A binder for this site on a bacterial DUF4145 domain-containing protein has to cover exposed hydrophobic side chains on a largely helical surface while accommodating the charged and polar groups scattered among them.

Target sequence: MSIEQEGKEDKKNDDLDLFKKRIEDAIVTQIFMELSVVKDNTRSLVLVTHGFIELLVNVLVDHYLKNSKKVTSDERSYPHSIKILLLNELGIIEDNQYKVFDWFRKLRNKAAHQPIFHVTKNDLKNLSPKKFREPKNFYNFCFEFMGGFWNQHIPIFRTKFAPGLGGENDEADGI

Starting minibinder sequence: VLEELRSLAKQLESSKNLSSALEIFDKIQSIVFSAAKSGELSPEEAVEIFSLFQKAIRAFYDRAQDPDLALDQ

Predicted complex (target, then binder):
């Protein structure tokens, strides 16, 4: 093999690796576009944001816990509220993130069960910085909060979404 | 934004090598992400941009699997 052929093969492999990384990053952009599609509907913003939080929390549990399949597969024993508590007790998410995650969980429960639902100024009164206490800024809060959480754990999240864009998470190991 | 994305998507589909496809896709993703971050998109604009982005992702993935691009010229 000539030096030129070896150099072309190495460049091609580097380009293919970059392709894979760009596909991984595209998942994040798609999720943020889901928020943009629903930005005028605060019920939908709550549901989409909480759904993404649940997805990412499961990725962190799967990464950090040795017997993670038991925790992620048994939603009755390990509901989302327990998963975020576990991550906080392990120091993986900070106290302020835990409080915001738990607040989203409670807000999602209201959004799912109330036939007339809007995010109100009272719902937002404890958010920081103060600009996010206004309902008109709720889309920006969802975007900024999810973006920050994603960036904080980006090496883990990238590796979990690479092959299937999050589509095929279960091996055929049974449950 | 849409006209630019449509033009870039066509360039991606006709790209001649992986390096060009990477550059074009990076531009597409940057435009889409910046538009989402702006908070200025109407839901209708967001739906159209999302559709274009999903098509661009498919085109980008197909370029990586194209055997002619694997020959690198």
């Amino acid at each position: 093999m000539s030096i030129e052929q070896e150099g072309k093969e190495d460049k091609k492999n580097d380009d293919l690796d970059l392709f894979k990384k760009r596909i991984e990053d595209a998942i994040v952009t798609q999720i943020f576009m889901e928020l943009s599609v629903v930005k005028d509907n605060t019920r939908s913003l709550v549901l989409v944001t909480h759904g993404f939080i649940e997805l990412l929390v499961n990725v962190l549990v799967d990464h950090y816990l040795k017997n993670s399949k038991k925790v992620t597969s048994d939603e009755r024993s390990y509901p989302h509220s327990i998963k975020i508590l576990l991550l906080n007790e392990l120091g993986i998410i900070e106290d302020n993130q835990y409080k915001v995650f738990d607040w989203f969980r409670k807000l999602r429960n209201k959004a799912a069960h109330q036939p007339i639902f809007h995010v109100t100024k009272n719902d937002l009164k404890n958010l920081s910085p103060k600009k996010f206490r206004e309902p008109k800024n709720f889309y920006n809060f969802c975007f900024e909060f999810m973006g920050g959480f994603w960036n904080q754990h980006i090496p883990i999240f990238r590796t979990k979404f690479a092959p299937g864009l999050g589509g095929e998470n279960d091996e055929a190991d049974g449950i | 934004v849409l006209e630019e994305l449509r033009s870039l998507a066509k360039q991606l589909e006709s790209s001649k090598n992986l390096s060009s496809a990477l550059e074009i896709f990076d531009k597409i993703q940057s435009i889409v992400f910046s538009a989402a971050k702006s908070g200025e998109l109407s839901p209708e604009e967001a739906v159209e941009i999302f559709s274009l982005f999903q098509k661009a992702i498919r085109a980008f993935y197909d370029r990586a699997q194209d055997p002619d691009l694997a020959l690198d010229q």

The 73-residue binder meets the target mainly through its second and third helices. All structures and effects described here are predictions from a model, and none has been checked by experiment. Each round mutates the best design so far and is judged against it.

Round 1 changes Q to N at position 29, K to Q at 37, F to Y at 53 and F to M at 60. Binder Q29 hydrogen-bonds to target T29 and the A26 backbone. The other three touch, respectively, target F143; A26, T29 and Q30; and F19, R22 and I23. The set is predicted to be tolerated, with no gain, so it is not kept. N29 retains only the T29 bond and M60 loses R22, but Q37 and Y53 keep the old partners, which may be enough.

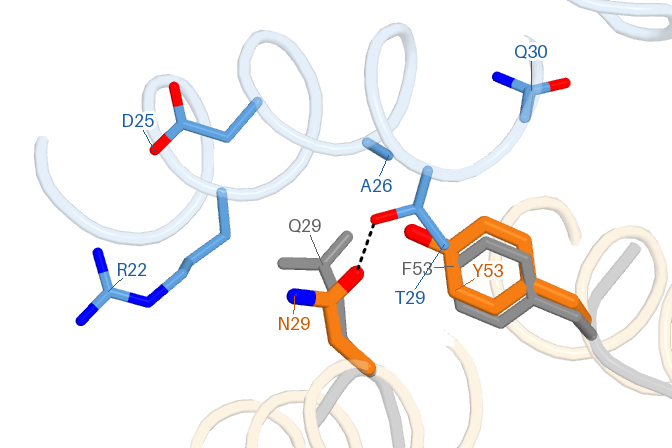
F to Y at 53 and Q to N at 29 near target R22, A26, T29 and Q30, with old side chains gray, new ones orange and target residues blue. Each close-up shows one of several predicted models, with close polar atoms joined by dashes; the description keeps to bonds found in a majority of the models.

Round 2 changes L to V at position 18, L to W at 22, D to Y at 26 and F to Y at 50. Both leucines lie against target D15 and F19, D26 forms a salt bridge with target R22, and F50 covers target Q30, M33 and E34. The predicted effect is severely damaging. No reliable binding pose emerges; the bulky tryptophan and the lost charge pair are possible causes.

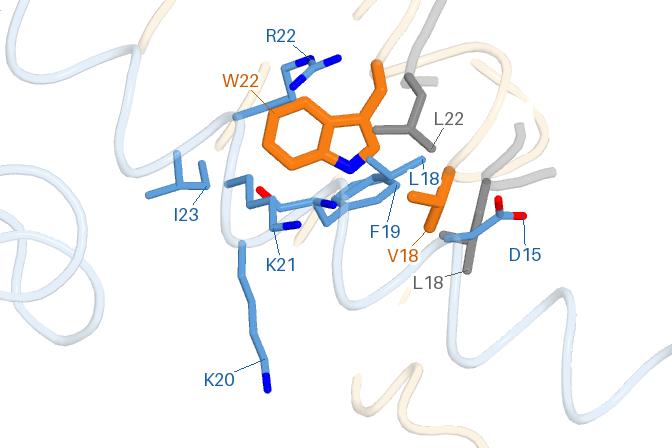
L to W at 22 and L to V at 18, overlaid on the earlier pose near target D15, L18, F19 and R22.

Round 3 changes Q to H at position 29, where glutamine touches target D25 and makes its two hydrogen bonds. In this background, the mutation is predicted to be highly damaging. Histidine keeps D25 and T29 but loses the bond to the A26 backbone. Round 1 loses that bond without harm, so the contacts do not explain the drop.

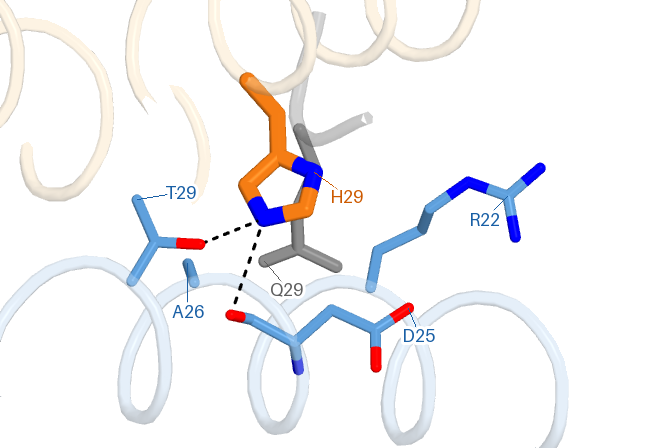
Q to H at 29, beside target R22, D25, A26 and T29.

Round 4 changes A to V at position 35, a second-helix site with no consistent target contact. Valine is predicted to be tolerated but neutral, and is not adopted. It also stays clear of the target, which probably explains why it matters so little.

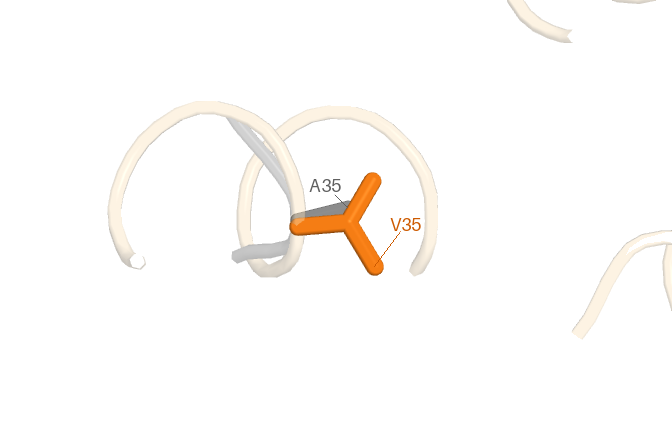
A to V at 35, with no target residue near enough to draw.

Round 5 combines L to F at position 18, Q to L at 29, Y to L at 61 and R to F at 63. Binder L18 and R63 touch target F19, Q29 bonds to target T29, and Y61 rests on target I23. Together the mutations are predicted to be severely damaging. The binder cannot be placed with confidence. Leucine at 29 cannot hydrogen-bond through its side chain, though any of the four could be responsible.

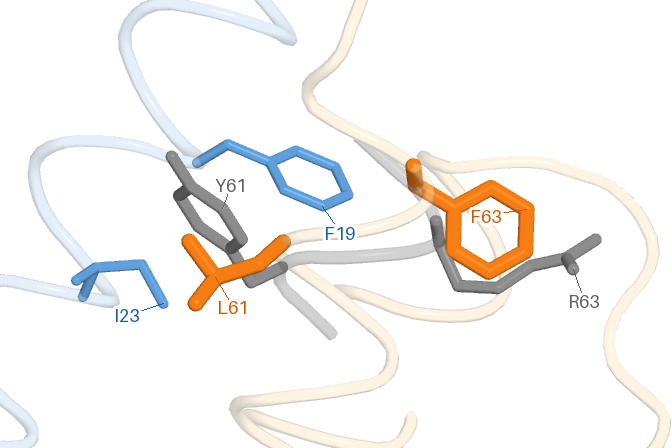
Y to L at 61 and R to F at 63, overlaid on the earlier pose near target F19 and I23.

Round 6 changes A to K at position 64, where the third helix touches target F19. Here the prediction is strongly damaging. The pose becomes uncertain, leaving no contacts to show why lysine fares badly in this sequence.

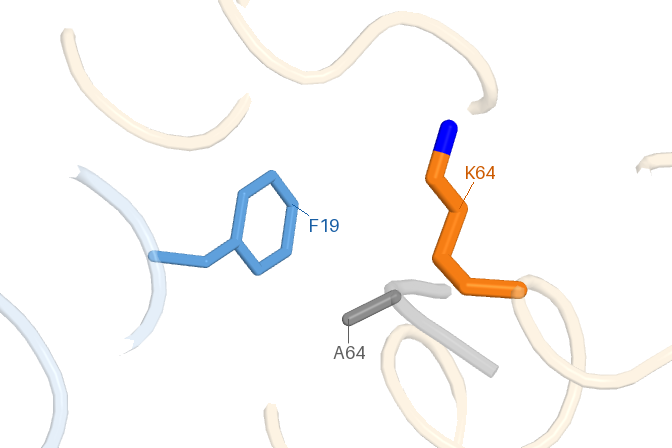
A to K at 64, overlaid on the earlier pose beside target F19.

Round 7 changes S to W at position 19, whose serine hydrogen-bonds to target D15. Tryptophan is predicted to be very damaging. There is no dependable pose, plausibly because a large ring replaces a small hydroxyl beside an acidic group.

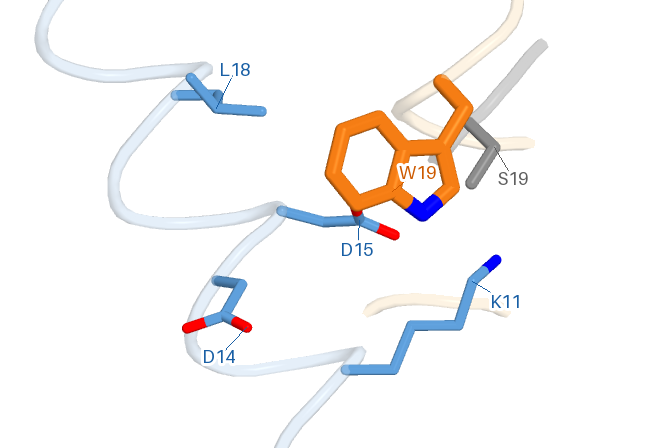
S to W at 19, overlaid on the earlier pose near target K11, D14, D15 and L18.

Round 8 changes L to I at position 18, F to V at 33, L to N at 41 and F to H at 53. Binder L18 touches target D15, L16 and F19, and F33 meets target F32 and F143. L41 grazes target M33 and K39, while F53 covers target A26, T29 and Q30. The combination is predicted to be damaging. H53 gains a hydrogen bond to Q30 and N41 a backbone one to K39, but I18 loses L16 and V33 loses both aromatic partners. The new bonds may not repay the lost hydrophobic packing.

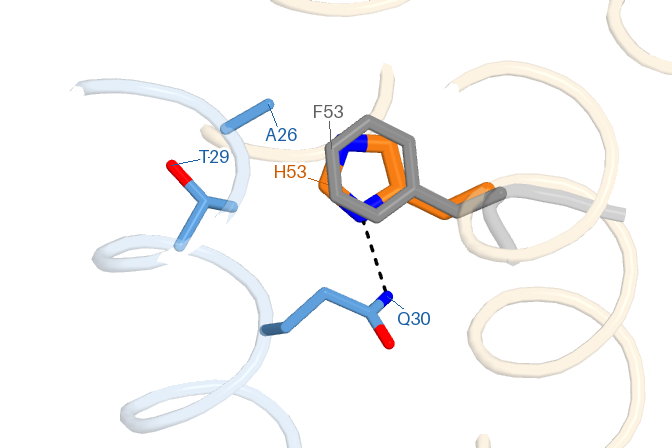
F to H at 53, against target A26, T29 and Q30.

Round 9 changes P to M at position 43, F to Y at 60, A to G at 64 and A to S at 70. P43 touches target D40, F60 and A64 share target F19, and A70 has a backbone hydrogen bond to target K12. This set is predicted to be severely damaging. No pose is trustworthy. Glycine may loosen the helix, or the tyrosine hydroxyl may suit its nonpolar surroundings poorly.

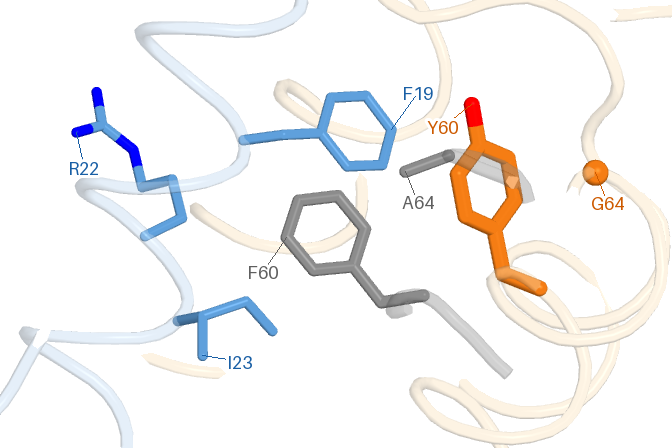
F to Y at 60 and A to G at 64, overlaid on the earlier pose near target F19, R22 and I23.

Round 10 changes A to E at position 70, the loop residue bonded to target K12. The computed result is strongly damaging. Glutamate near lysine looks attractive on paper, yet the binder has no reliable placement, and the cause is unclear.

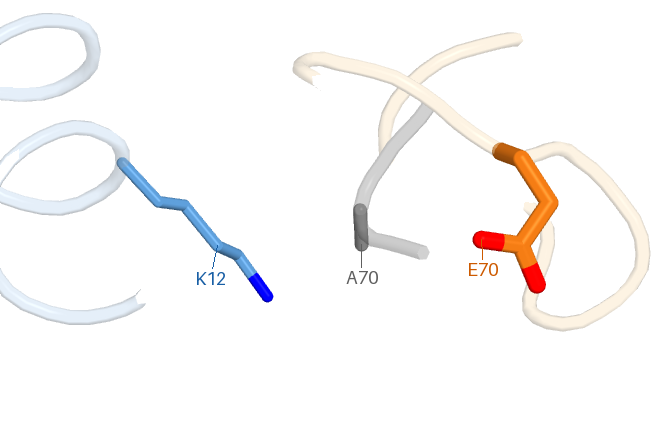
A to E at 70, overlaid on the earlier pose beside target K12.

Round 11 changes P to R at position 43, where the start of the third helix touches target D40. Arginine is predicted to be advantageous, and this becomes the best design so far. R43 only brushes target V37, so direct contacts do not explain the gain. Longer-range attraction to D40 is one possibility.

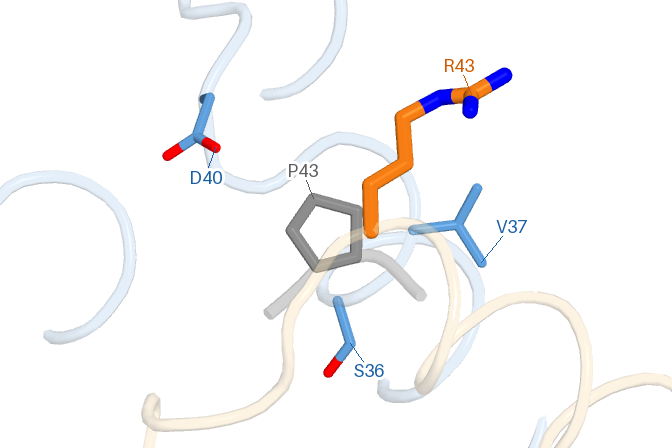
P to R at 43, near target S36, V37 and D40.

Round 12, with R43 in place, changes F to Y at position 53, over target A26, T29 and Q30. The mutation is predicted to be tolerated, without benefit, so phenylalanine stays. Tyrosine covers the same three residues, suggesting that the shared ring does the work.

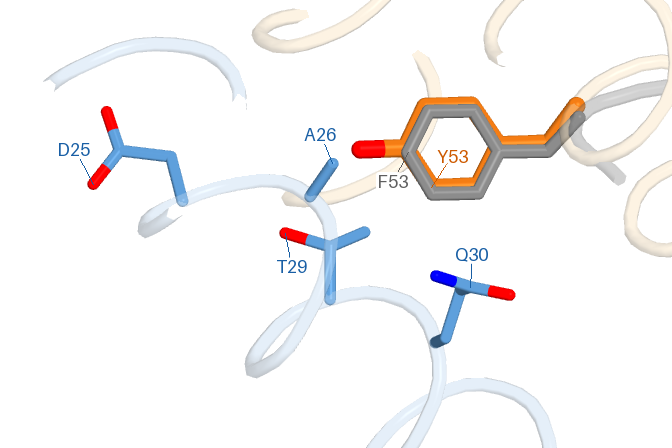
F to Y at 53, beside target D25, A26, T29 and Q30.

Round 13 changes A to K at position 46, which sits against target S36 and V37. Lysine is predicted to be highly damaging. The complex has no convincing pose, perhaps because a long charged chain cannot fit where a methyl group does.

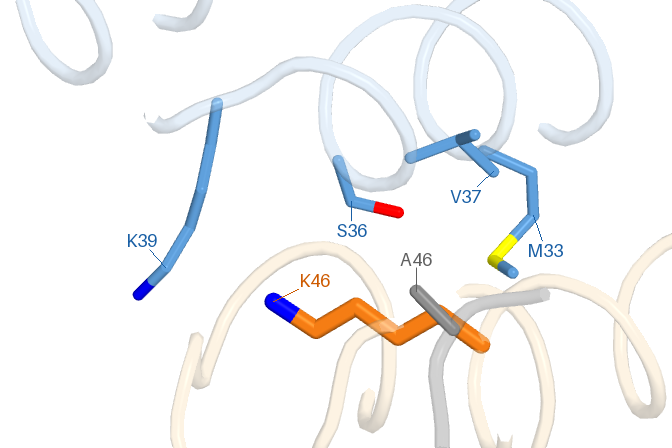
A to K at 46, near target M33, S36, V37 and K39.

Round 14 changes Q to E at position 29, replacing the amide that bonds to target T29 and A26. The prediction is advantageous, and E29 joins R43 in the best design so far. Glutamate keeps the T29 bond, touches A26 and adds a salt bridge to target R22, a likely source of the gain. Binder A64 and D66 also acquire backbone bonds to target K12.

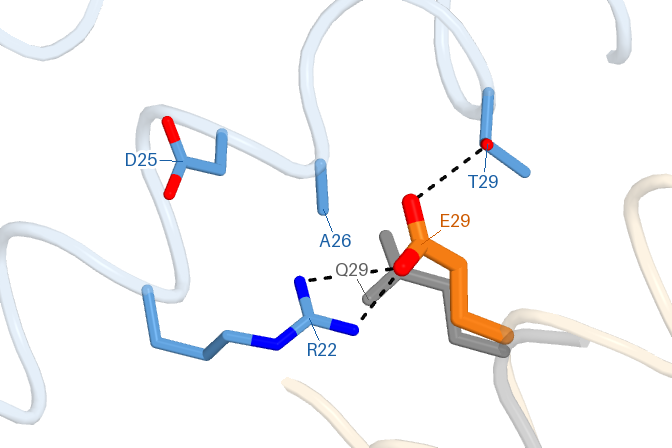
Q to E at 29 near target R22, D25, A26 and T29, with the old binder overlaid on the new pose.

Round 15 changes L to A at position 18, E to H at 29, F to R at 50 and A to K at 64. Binder L18 touches target D15 and F19, and E29 engages target R22, A26 and T29. F50 covers target Q30, M33, E34 and V37, while A64 meets target K12 and F19. The set is predicted to be advantageous, and all four are carried forward. R50 keeps M33 and V37 while forming a salt bridge with E34. A18 retains F19, and K64 lies along target L16 and F19. H29 gives up R22 but touches target D25 and still bonds to T29.

Arginine plausibly suits this patch by offering both a nonpolar stem and a charged tip, but no single mutation can take the credit. H29 and K64 are each predicted to be very damaging alone in the starting design, so their effects appear to depend on the surrounding sequence.

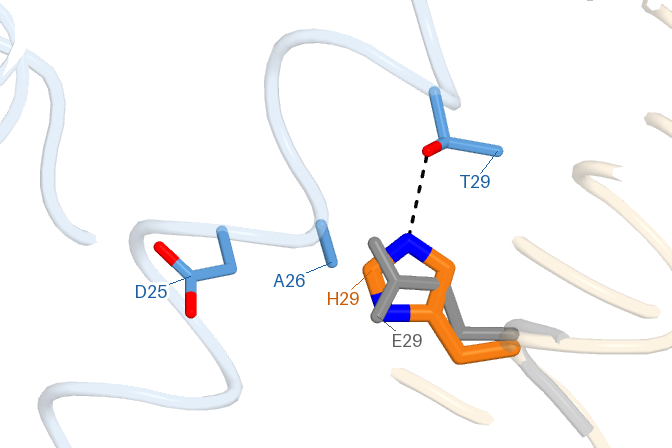
E to H at 29 near target D25, A26 and T29, with the old binder overlaid on the new pose.

Round 16 changes R to D at position 50, the partner of target M33, V37 and E34. Reversing the charge is predicted to be severely damaging. No reliable pose remains; aspartate probably repels E34 and is too short to cover the hydrophobic pair.

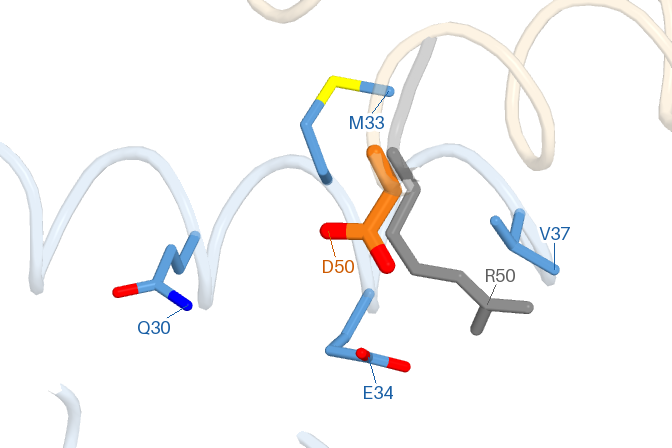
R to D at 50, overlaid on the earlier pose near target Q30, M33, E34 and V37.

Round 17 changes R to F at position 50, F to T at 53, R to I at 63 and L to Q at 71. R50 pairs with target E34, and F53 covers target A26, T29 and Q30. L71 rests on target F19, which R63 only grazes. These mutations are predicted to be strongly damaging. The pose is uncertain, and losing a salt bridge, a central ring and a hydrophobic loop contact could all contribute.

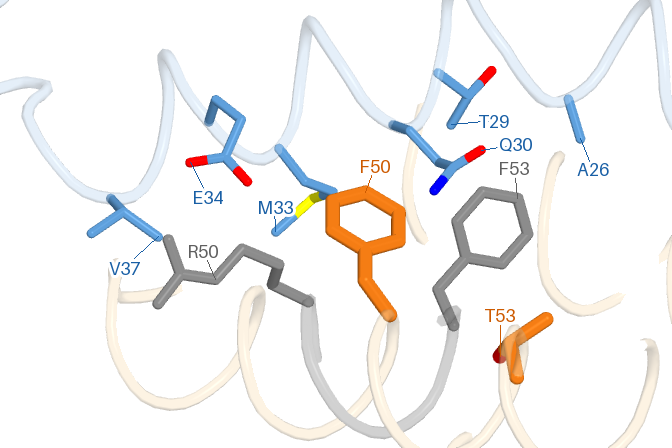
R to F at 50 and F to T at 53, overlaid on the earlier pose near target A26, Q30, M33 and E34.

The best design overall comes from round 15: VLEELRSLAKQLESSKNASSALEIFDKIHSIVFSAAKSGELSREEAVEIRSLFQKAIRAFYDRKQDPDLALDQ

It differs from the start by A18, H29, R43, R50 and K64. It is predicted to be far better than the starting design, with a confidently modelled interface.

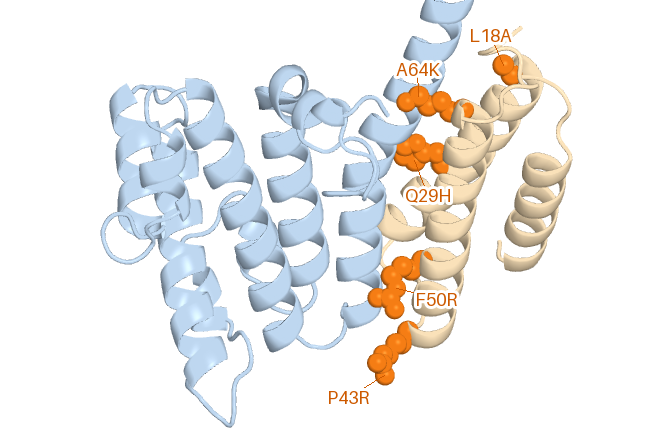
The final complex, with the target pale blue, the binder pale orange and side chains that differ from the start as orange spheres.

For this target, the predictions favor a hydrophobic core with polar partners alongside. Binder L22, F60, L69 and L71 gather around target F19. Binder F25, F53 and I57 cover target A26, V32 and I49 meet target M33, and F33 reaches target F32 and F143. Many of these are never varied alone, though position 53 accepts either phenylalanine or tyrosine.

Among the binder's polar positions, the favored designs have an acid at 26 for target R22, a hydrogen-bonding group at 29 for target T29, and arginine at 43. Position 50 appears to need enough length to cover target M33 and V37, and a positive tip can also pair with target E34. The best choices at 29 and 64 depend on context. The predictions argue against tryptophan at 19, lysine in place of the small alanine at 46, acids at 50 or 70, and combinations that strip the phenyl rings from 33 or 53.